# Reading a minibinder's interface with a DUF1579 protein

The target is a DUF1579 domain-containing protein from a Deltaproteobacteria bacterium, and the sequence used may be just one domain of it.

Target sequence: MKTLTTLLTTLALATPALADNLPDPVARLNALVGTWKGTGTLAMGGATANIAGTWTCKRTSAKFGVLCTVKITGVPGLPVYEETDLFGYEPGSGTYHWASVTNTGDTHDHVAKVGPADATKIQYVYTGTVDTKPFKEVIDMEILTTKKPSDTMVVRGETFIGGASMSVMTVKLRK

The binder is a 69-residue miniprotein.

Starting sequence: MKLTKKQRKLLAVLLFMAEMAIRYVRRQYGDDSDISSLTFTYDPEDGQVTLTVKNEDHELTFPAKVKLD

The target's site includes a strand-and-loop segment from L42 to A49, a largely nonpolar loop from V75 to P79, and a polar patch of N103, T104 and D106. The binder meets it with its first helix and third strand.

Every structure and every change in binding here comes from computation, not experiment. Each round mutates the best design so far, called the parent, and is compared with it.

## 1. A12→K and R27→S

Should the binder carry A12→K and R27→S, its predicted affinity will fall. On the helix, A12 only grazes the target's M44 and G45, and the longer lysine packs against G45. Further along, serine gives up R27's hydrogen bond to the backbone of target N103. The lost bond or the added charge could be the cost, but the pair cannot be separated. The parent stays.

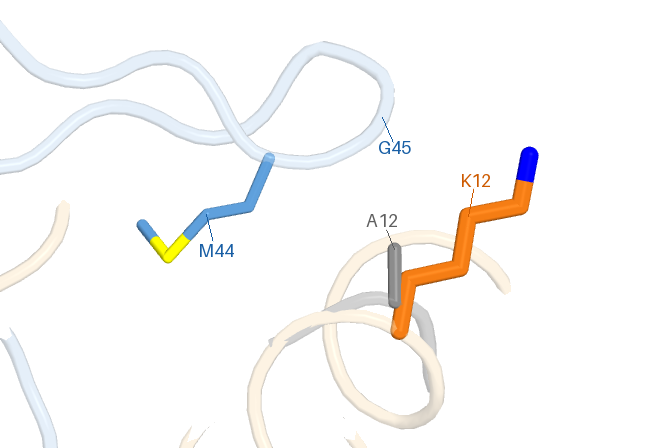
A12→K beside target M44 and G45, with the old side chain in gray, the new in orange and target residues in blue. In every panel, a dashed line is a polar contact in that particular model; the description keeps to bonds found in a majority of the models.

## 2. R23→K and Y24→R

Here is what R23→K and Y24→R do: they lower predicted affinity. The helix's R23 forms a salt bridge with target D106, packs on T104 and hydrogen-bonds to its backbone. Lysine, lacking arginine's broad guanidinium group, keeps only the salt bridge, while binder R27 shifts its hydrogen bond from N103 to T104. Y24 lies on target L78 and P79, whereas its replacement just brushes P79. Charge alone seems not to preserve this region, and neither mutation is kept.

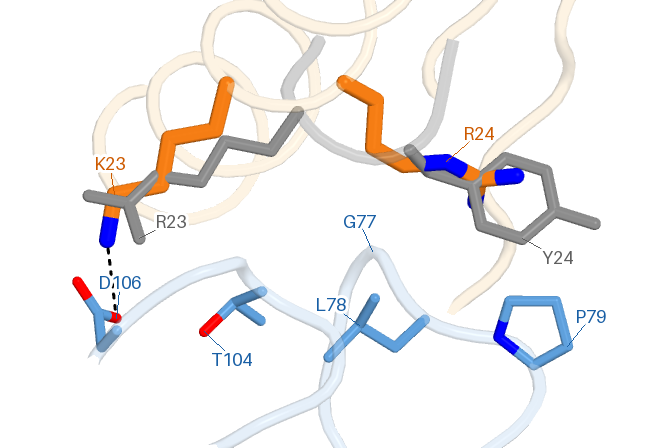
R23→K and Y24→R with target G77, L78, P79, T104 and D106.

## 3. Y24→M and K67→H

As for Y24→M and K67→H, predicted binding is essentially unaffected. Methionine at binder position 24 still packs on target L78, though it loses P79. In the third strand, K67 hydrogen-bonds to target T48 backbone to backbone, a link that histidine makes just as readily. Both positions appear to have some latitude, but with no gain the parent stands.

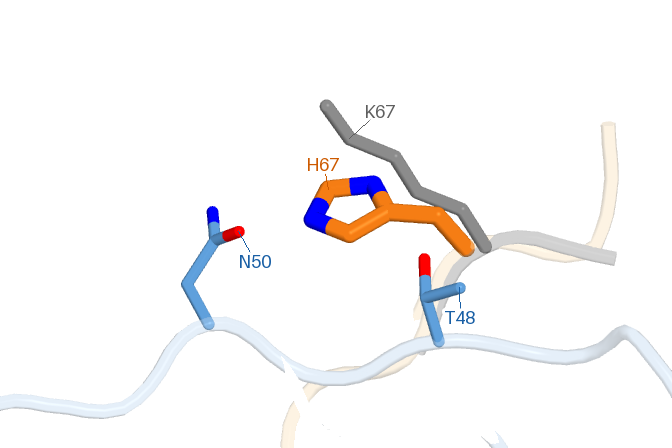
K67→H near target T48 and N50.

## 4. V13→M and F62→L

With V13→M and F62→L in place, predicted binding falls sharply. The helix's V13 packs on target M44, and methionine extends to A47, T48 and P76 as well. Leucine keeps the contacts of the strand's F62 with target G77 and P79, while binder R27 loses its bond to N103. More contacts need not mean a better fit: methionine may crowd the interface, or leucine may be a poor substitute for a flat ring. Both are discarded.

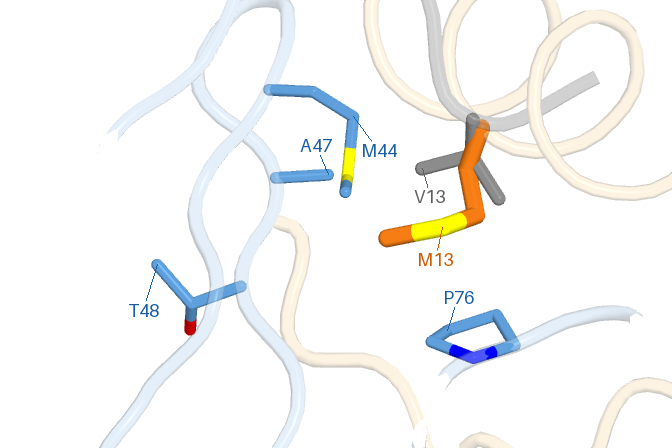
V13→M among target M44, A47, T48 and P76.

## 5. F16→Y and M17→K

Should the binder take on F16→Y and M17→K, its predicted affinity will drop steeply. In the parent's helix, F16 nestles among target L42, M44, V75 and P76, and M17 rests on P76 and G77. The variant cannot be placed reliably, so its contacts are unknown. A hydroxyl and a charged amine are both costly to bury against nonpolar groups, and either could be responsible. The parent is retained.

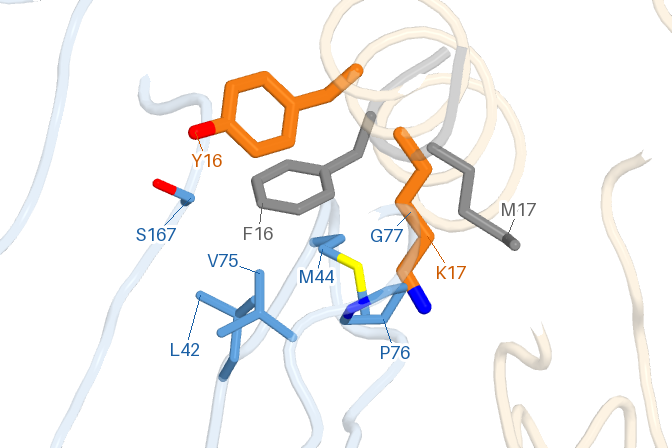
F16→Y and M17→K, laid onto the parent's pose, with target L42, M44, V75, P76, G77 and S167.

## 6. F16→L and R27→K

The effect of F16→L and R27→K is to lower predicted affinity greatly. Again the binding geometry is uncertain. Leucine is hydrophobic, but may be too small to span the target's L42, M44, V75 and P76 as the binder's F16 does. Lysine might also miss R27's bond to target N103, so the blame cannot be pinned on one position. Neither is carried forward.

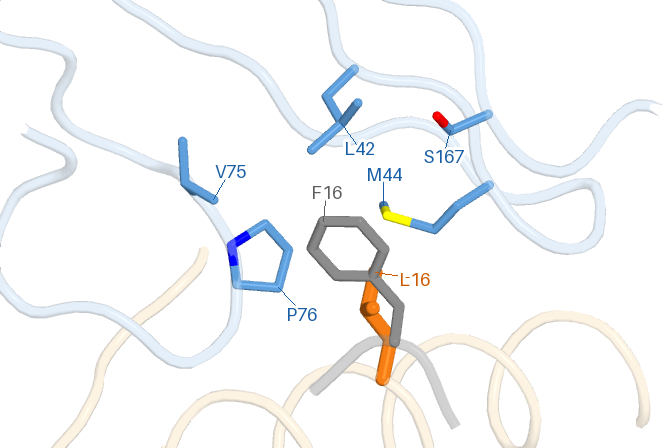
F16→L with target L42, M44, V75, P76 and S167.

## 7. V13→R and R23→V

In the case of V13→R and R23→V, predicted binding suffers badly. No trustworthy arrangement of the complex emerges, leaving only the parent to reason from. Arginine puts a large charged group where V13 meets the target's nonpolar M44, and valine can supply neither R23's salt bridge to target D106 nor its hydrogen bond to T104. Each looks mismatched to its surroundings, and the parent stays.

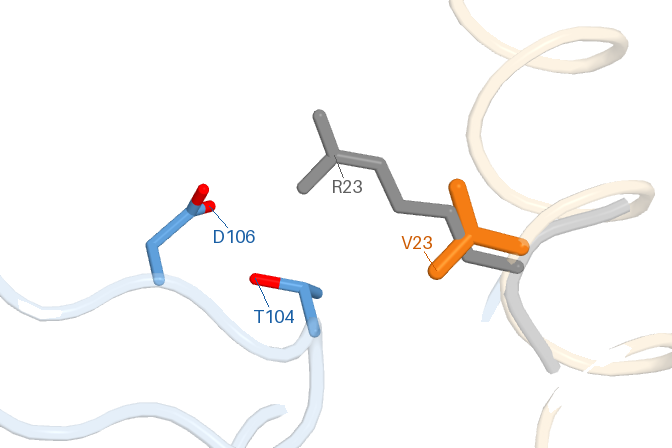
R23→V, laid onto the parent's pose, beside target T104 and D106.

## 8. A12→L and F16→T

With A12→L and F16→T, predicted binding drops a long way. This variant also has no dependable docked position. Leucine adds bulk near target M44 and G45, while small, polar threonine would leave much of the space around L42, V75 and P76 unfilled. Three different replacements of binder F16 have now unsettled the model, suggesting that phenylalanine matters, although each came with a second mutation. The pair is dropped.

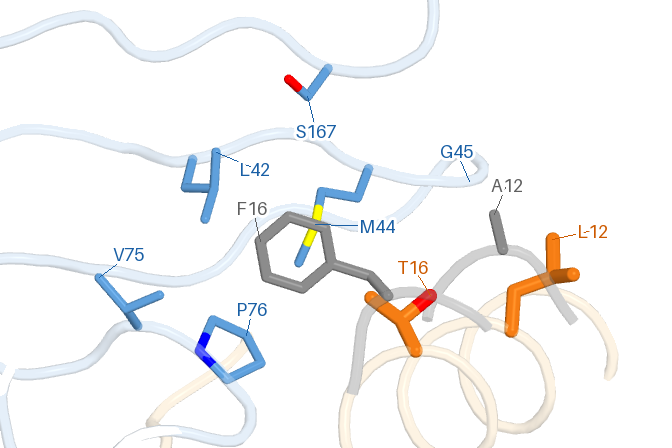
F16→T and A12→L with target L42, M44, G45, V75, P76 and S167.

## 9. S33→V and L60→D

Should the binder carry S33→V and L60→D, its predicted affinity will rise. Position 33 is in a binder loop and position 60 in the third strand, and neither touches the target consistently before or after. The contacts do not explain the gain, though an effect on the binder's own fold is possible. Both mutations enter the new parent.

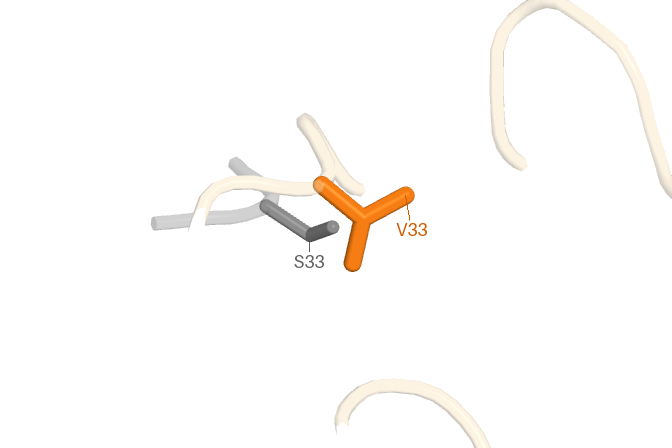
S33→V, with no target residue close enough to draw.

## 10. F62→I and K67→L

Here is what F62→I and K67→L do: they cut predicted affinity sharply. Isoleucine retains F62's contacts with target G77 and P79 and adds L78, while leucine preserves the backbone bond from binder position 67 to target T48. Contacts alone therefore give no explanation. As in round 4, a large loss accompanies removal of the F62 ring, which may suit a glycine and proline surface better than a branched side chain does. The parent is unchanged.

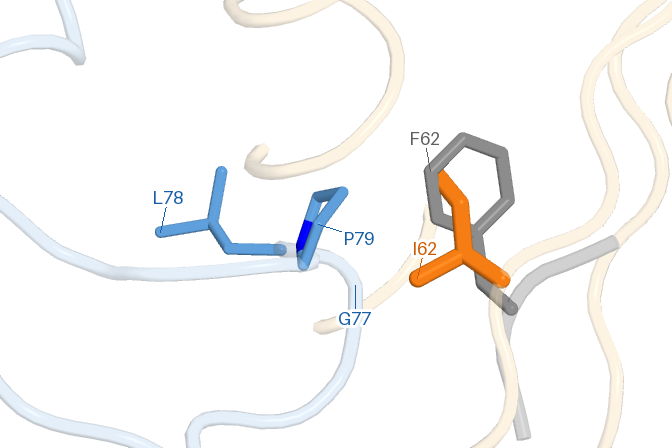
F62→I against target G77, L78 and P79.

## 11. L14→M and E19→D

On the matter of L14→M and E19→D, predicted binding improves. Both are conservative changes in the helix, and neither old nor new side chains make lasting contact with the target. Binder V13 regains its packing on target M44, seen in the starting design but not in the current parent. The helix may sit a little differently, though neither mutation can be credited alone. Both join the parent.

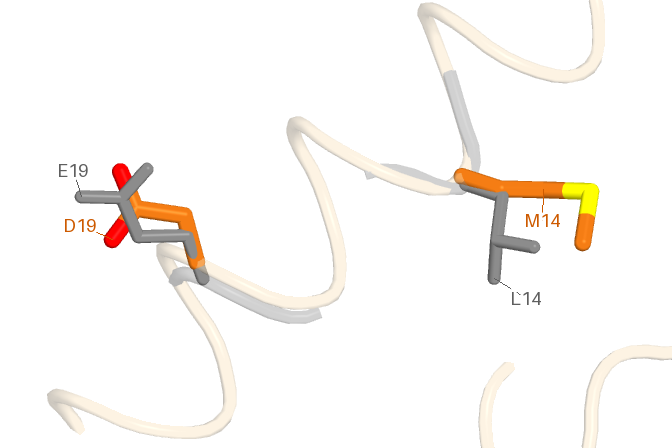
L14→M and E19→D, with no target residue near enough to show.

## 12. R23→T and F62→N

With R23→T and F62→N in place, predicted binding falls heavily. Threonine still packs on target T104 but loses R23's hydrogen bond to it and the salt bridge to D106. Polar asparagine touches target G77 but lets go of P79, which F62 covered. Binder Y24 picks up target L78, apparently too little to offset weakening both the polar patch and the loop contacts. Neither mutation survives.

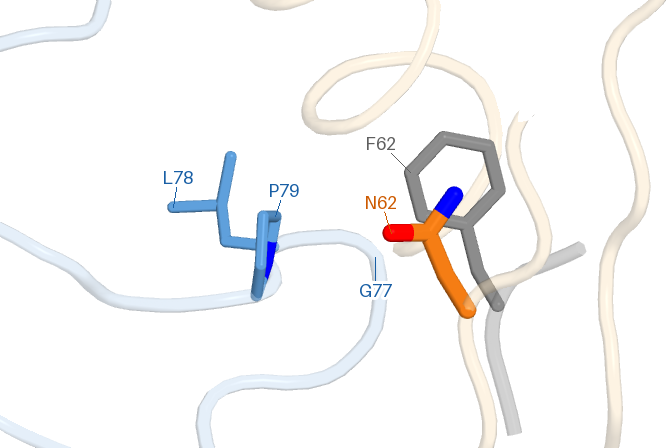
F62→N beside target G77, L78 and P79.

## 13. M17→F and M20→F

Should the binder acquire M17→F and M20→F, its predicted affinity will fall steeply. F17 keeps methionine's contacts with target P76 and G77, and F20 adds V75 and T104 to M20's G77 and L78. Binder Y24 also gains L78. However, binder F16 loses target V75, and binder A21 loses the packing and backbone hydrogen bond it makes with G77 in the parent. Rigid rings probably prop the helix off a loop that flexible methionines accommodate. The methionines stay.

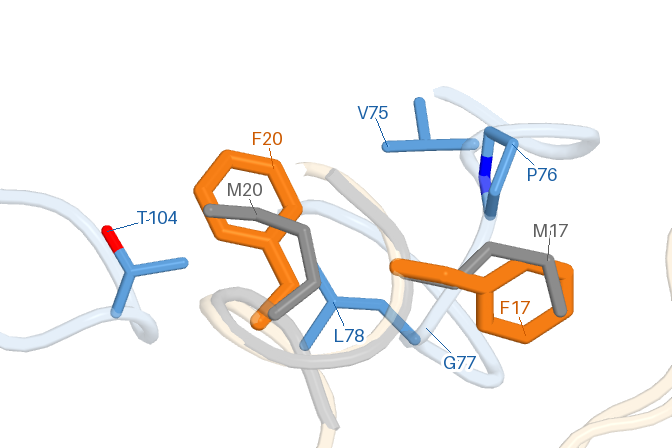
M20→F and M17→F with target V75, P76, G77, L78 and T104.

## 14. Y24→H and R27→A

Together, Y24→H and R27→A leave predicted affinity about the same. Histidine packs on target P79, as the binder's Y24 does. In this parent R27 only skims target N103, so alanine has little to lose. Its starting hydrogen bond seems dispensable, at least in this background. The parent stands.

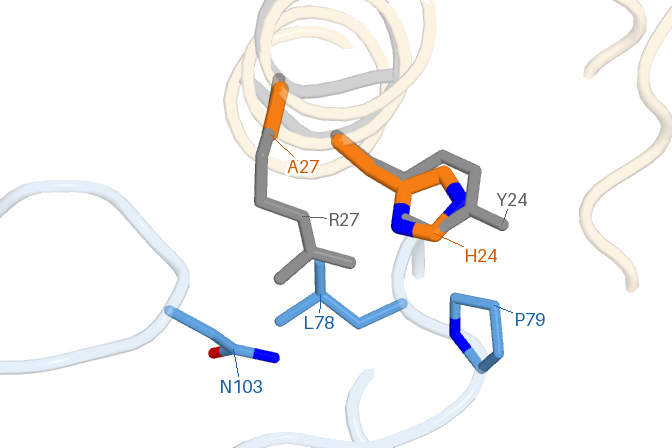
Y24→H and R27→A near target L78, P79 and N103.

## 15. V13→L and V66→N

As for V13→L and V66→N, predicted binding suffers greatly. Leucine adds target P76 to V13's contact with M44. The strand's V66 lightly touches target M44, T48 and A49, while asparagine grazes only T48. Binder M20, Y24 and R27 gain packing on target T104, L78 and N103 respectively, yet this brings no rescue. A larger residue at 13 may displace the helix, or a polar one at 66 may disturb the strand. Both are set aside.

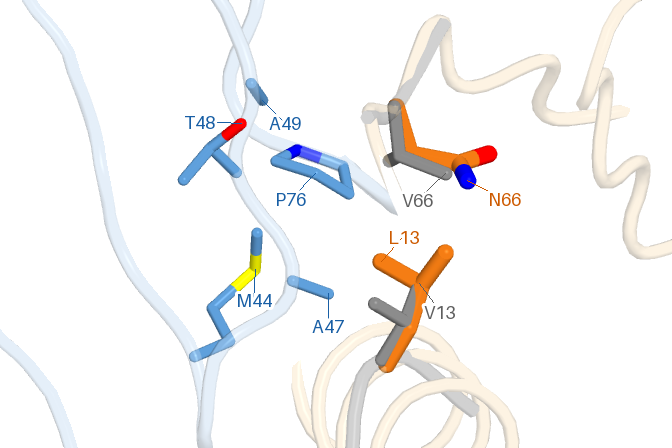
V13→L and V66→N with target M44, A47, T48, A49 and P76.

## The resulting design

The best design is the parent from round 11, carrying L14→M, E19→D, S33→V and L60→D. It is predicted to bind far better than the start, with a confidently modelled interface, although none of these mutations makes steady contact with the target.

Final sequence: MKLTKKQRKLLAVMLFMADMAIRYVRRQYGDDVDISSLTFTYDPEDGQVTLTVKNEDHEDTFPAKVKLD

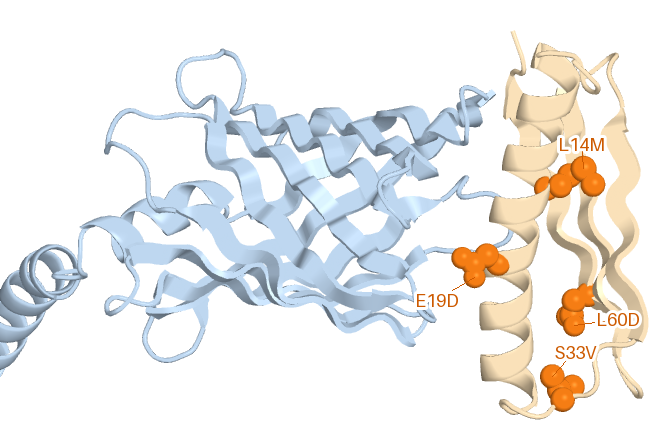
The final complex, with the target in pale blue, the binder in pale orange and side chains that differ from the start as orange spheres.

## What this target wants

Because the mutations came in pairs, preferences at single positions are inferences. The predictions favor a hydrophobic helix face: compact V13 on target M44, aromatic F16 among L42, M44, V75 and P76, and flexible M17 and M20 along P76 to L78. They also favor the binder's F62 ring over target G77 and P79, and arginine at binder position 23 to engage both T104 and D106.

Backbone hydrogen bonds from binder A21 to target G77 and binder K67 to target T48 support this core, as does packing of binder K9 on G46 and A64 on P76. There is more latitude at binder positions 24 (methionine or histidine), 27 (alanine) and 67 (histidine).

The predictions argue against enlarging binder V13, replacing F16, R23 or F62, putting rings at both 17 and 20, or bringing polar groups into the hydrophobic face. Extra contacts alone are a poor guide, and positions away from the interface deserve attention too.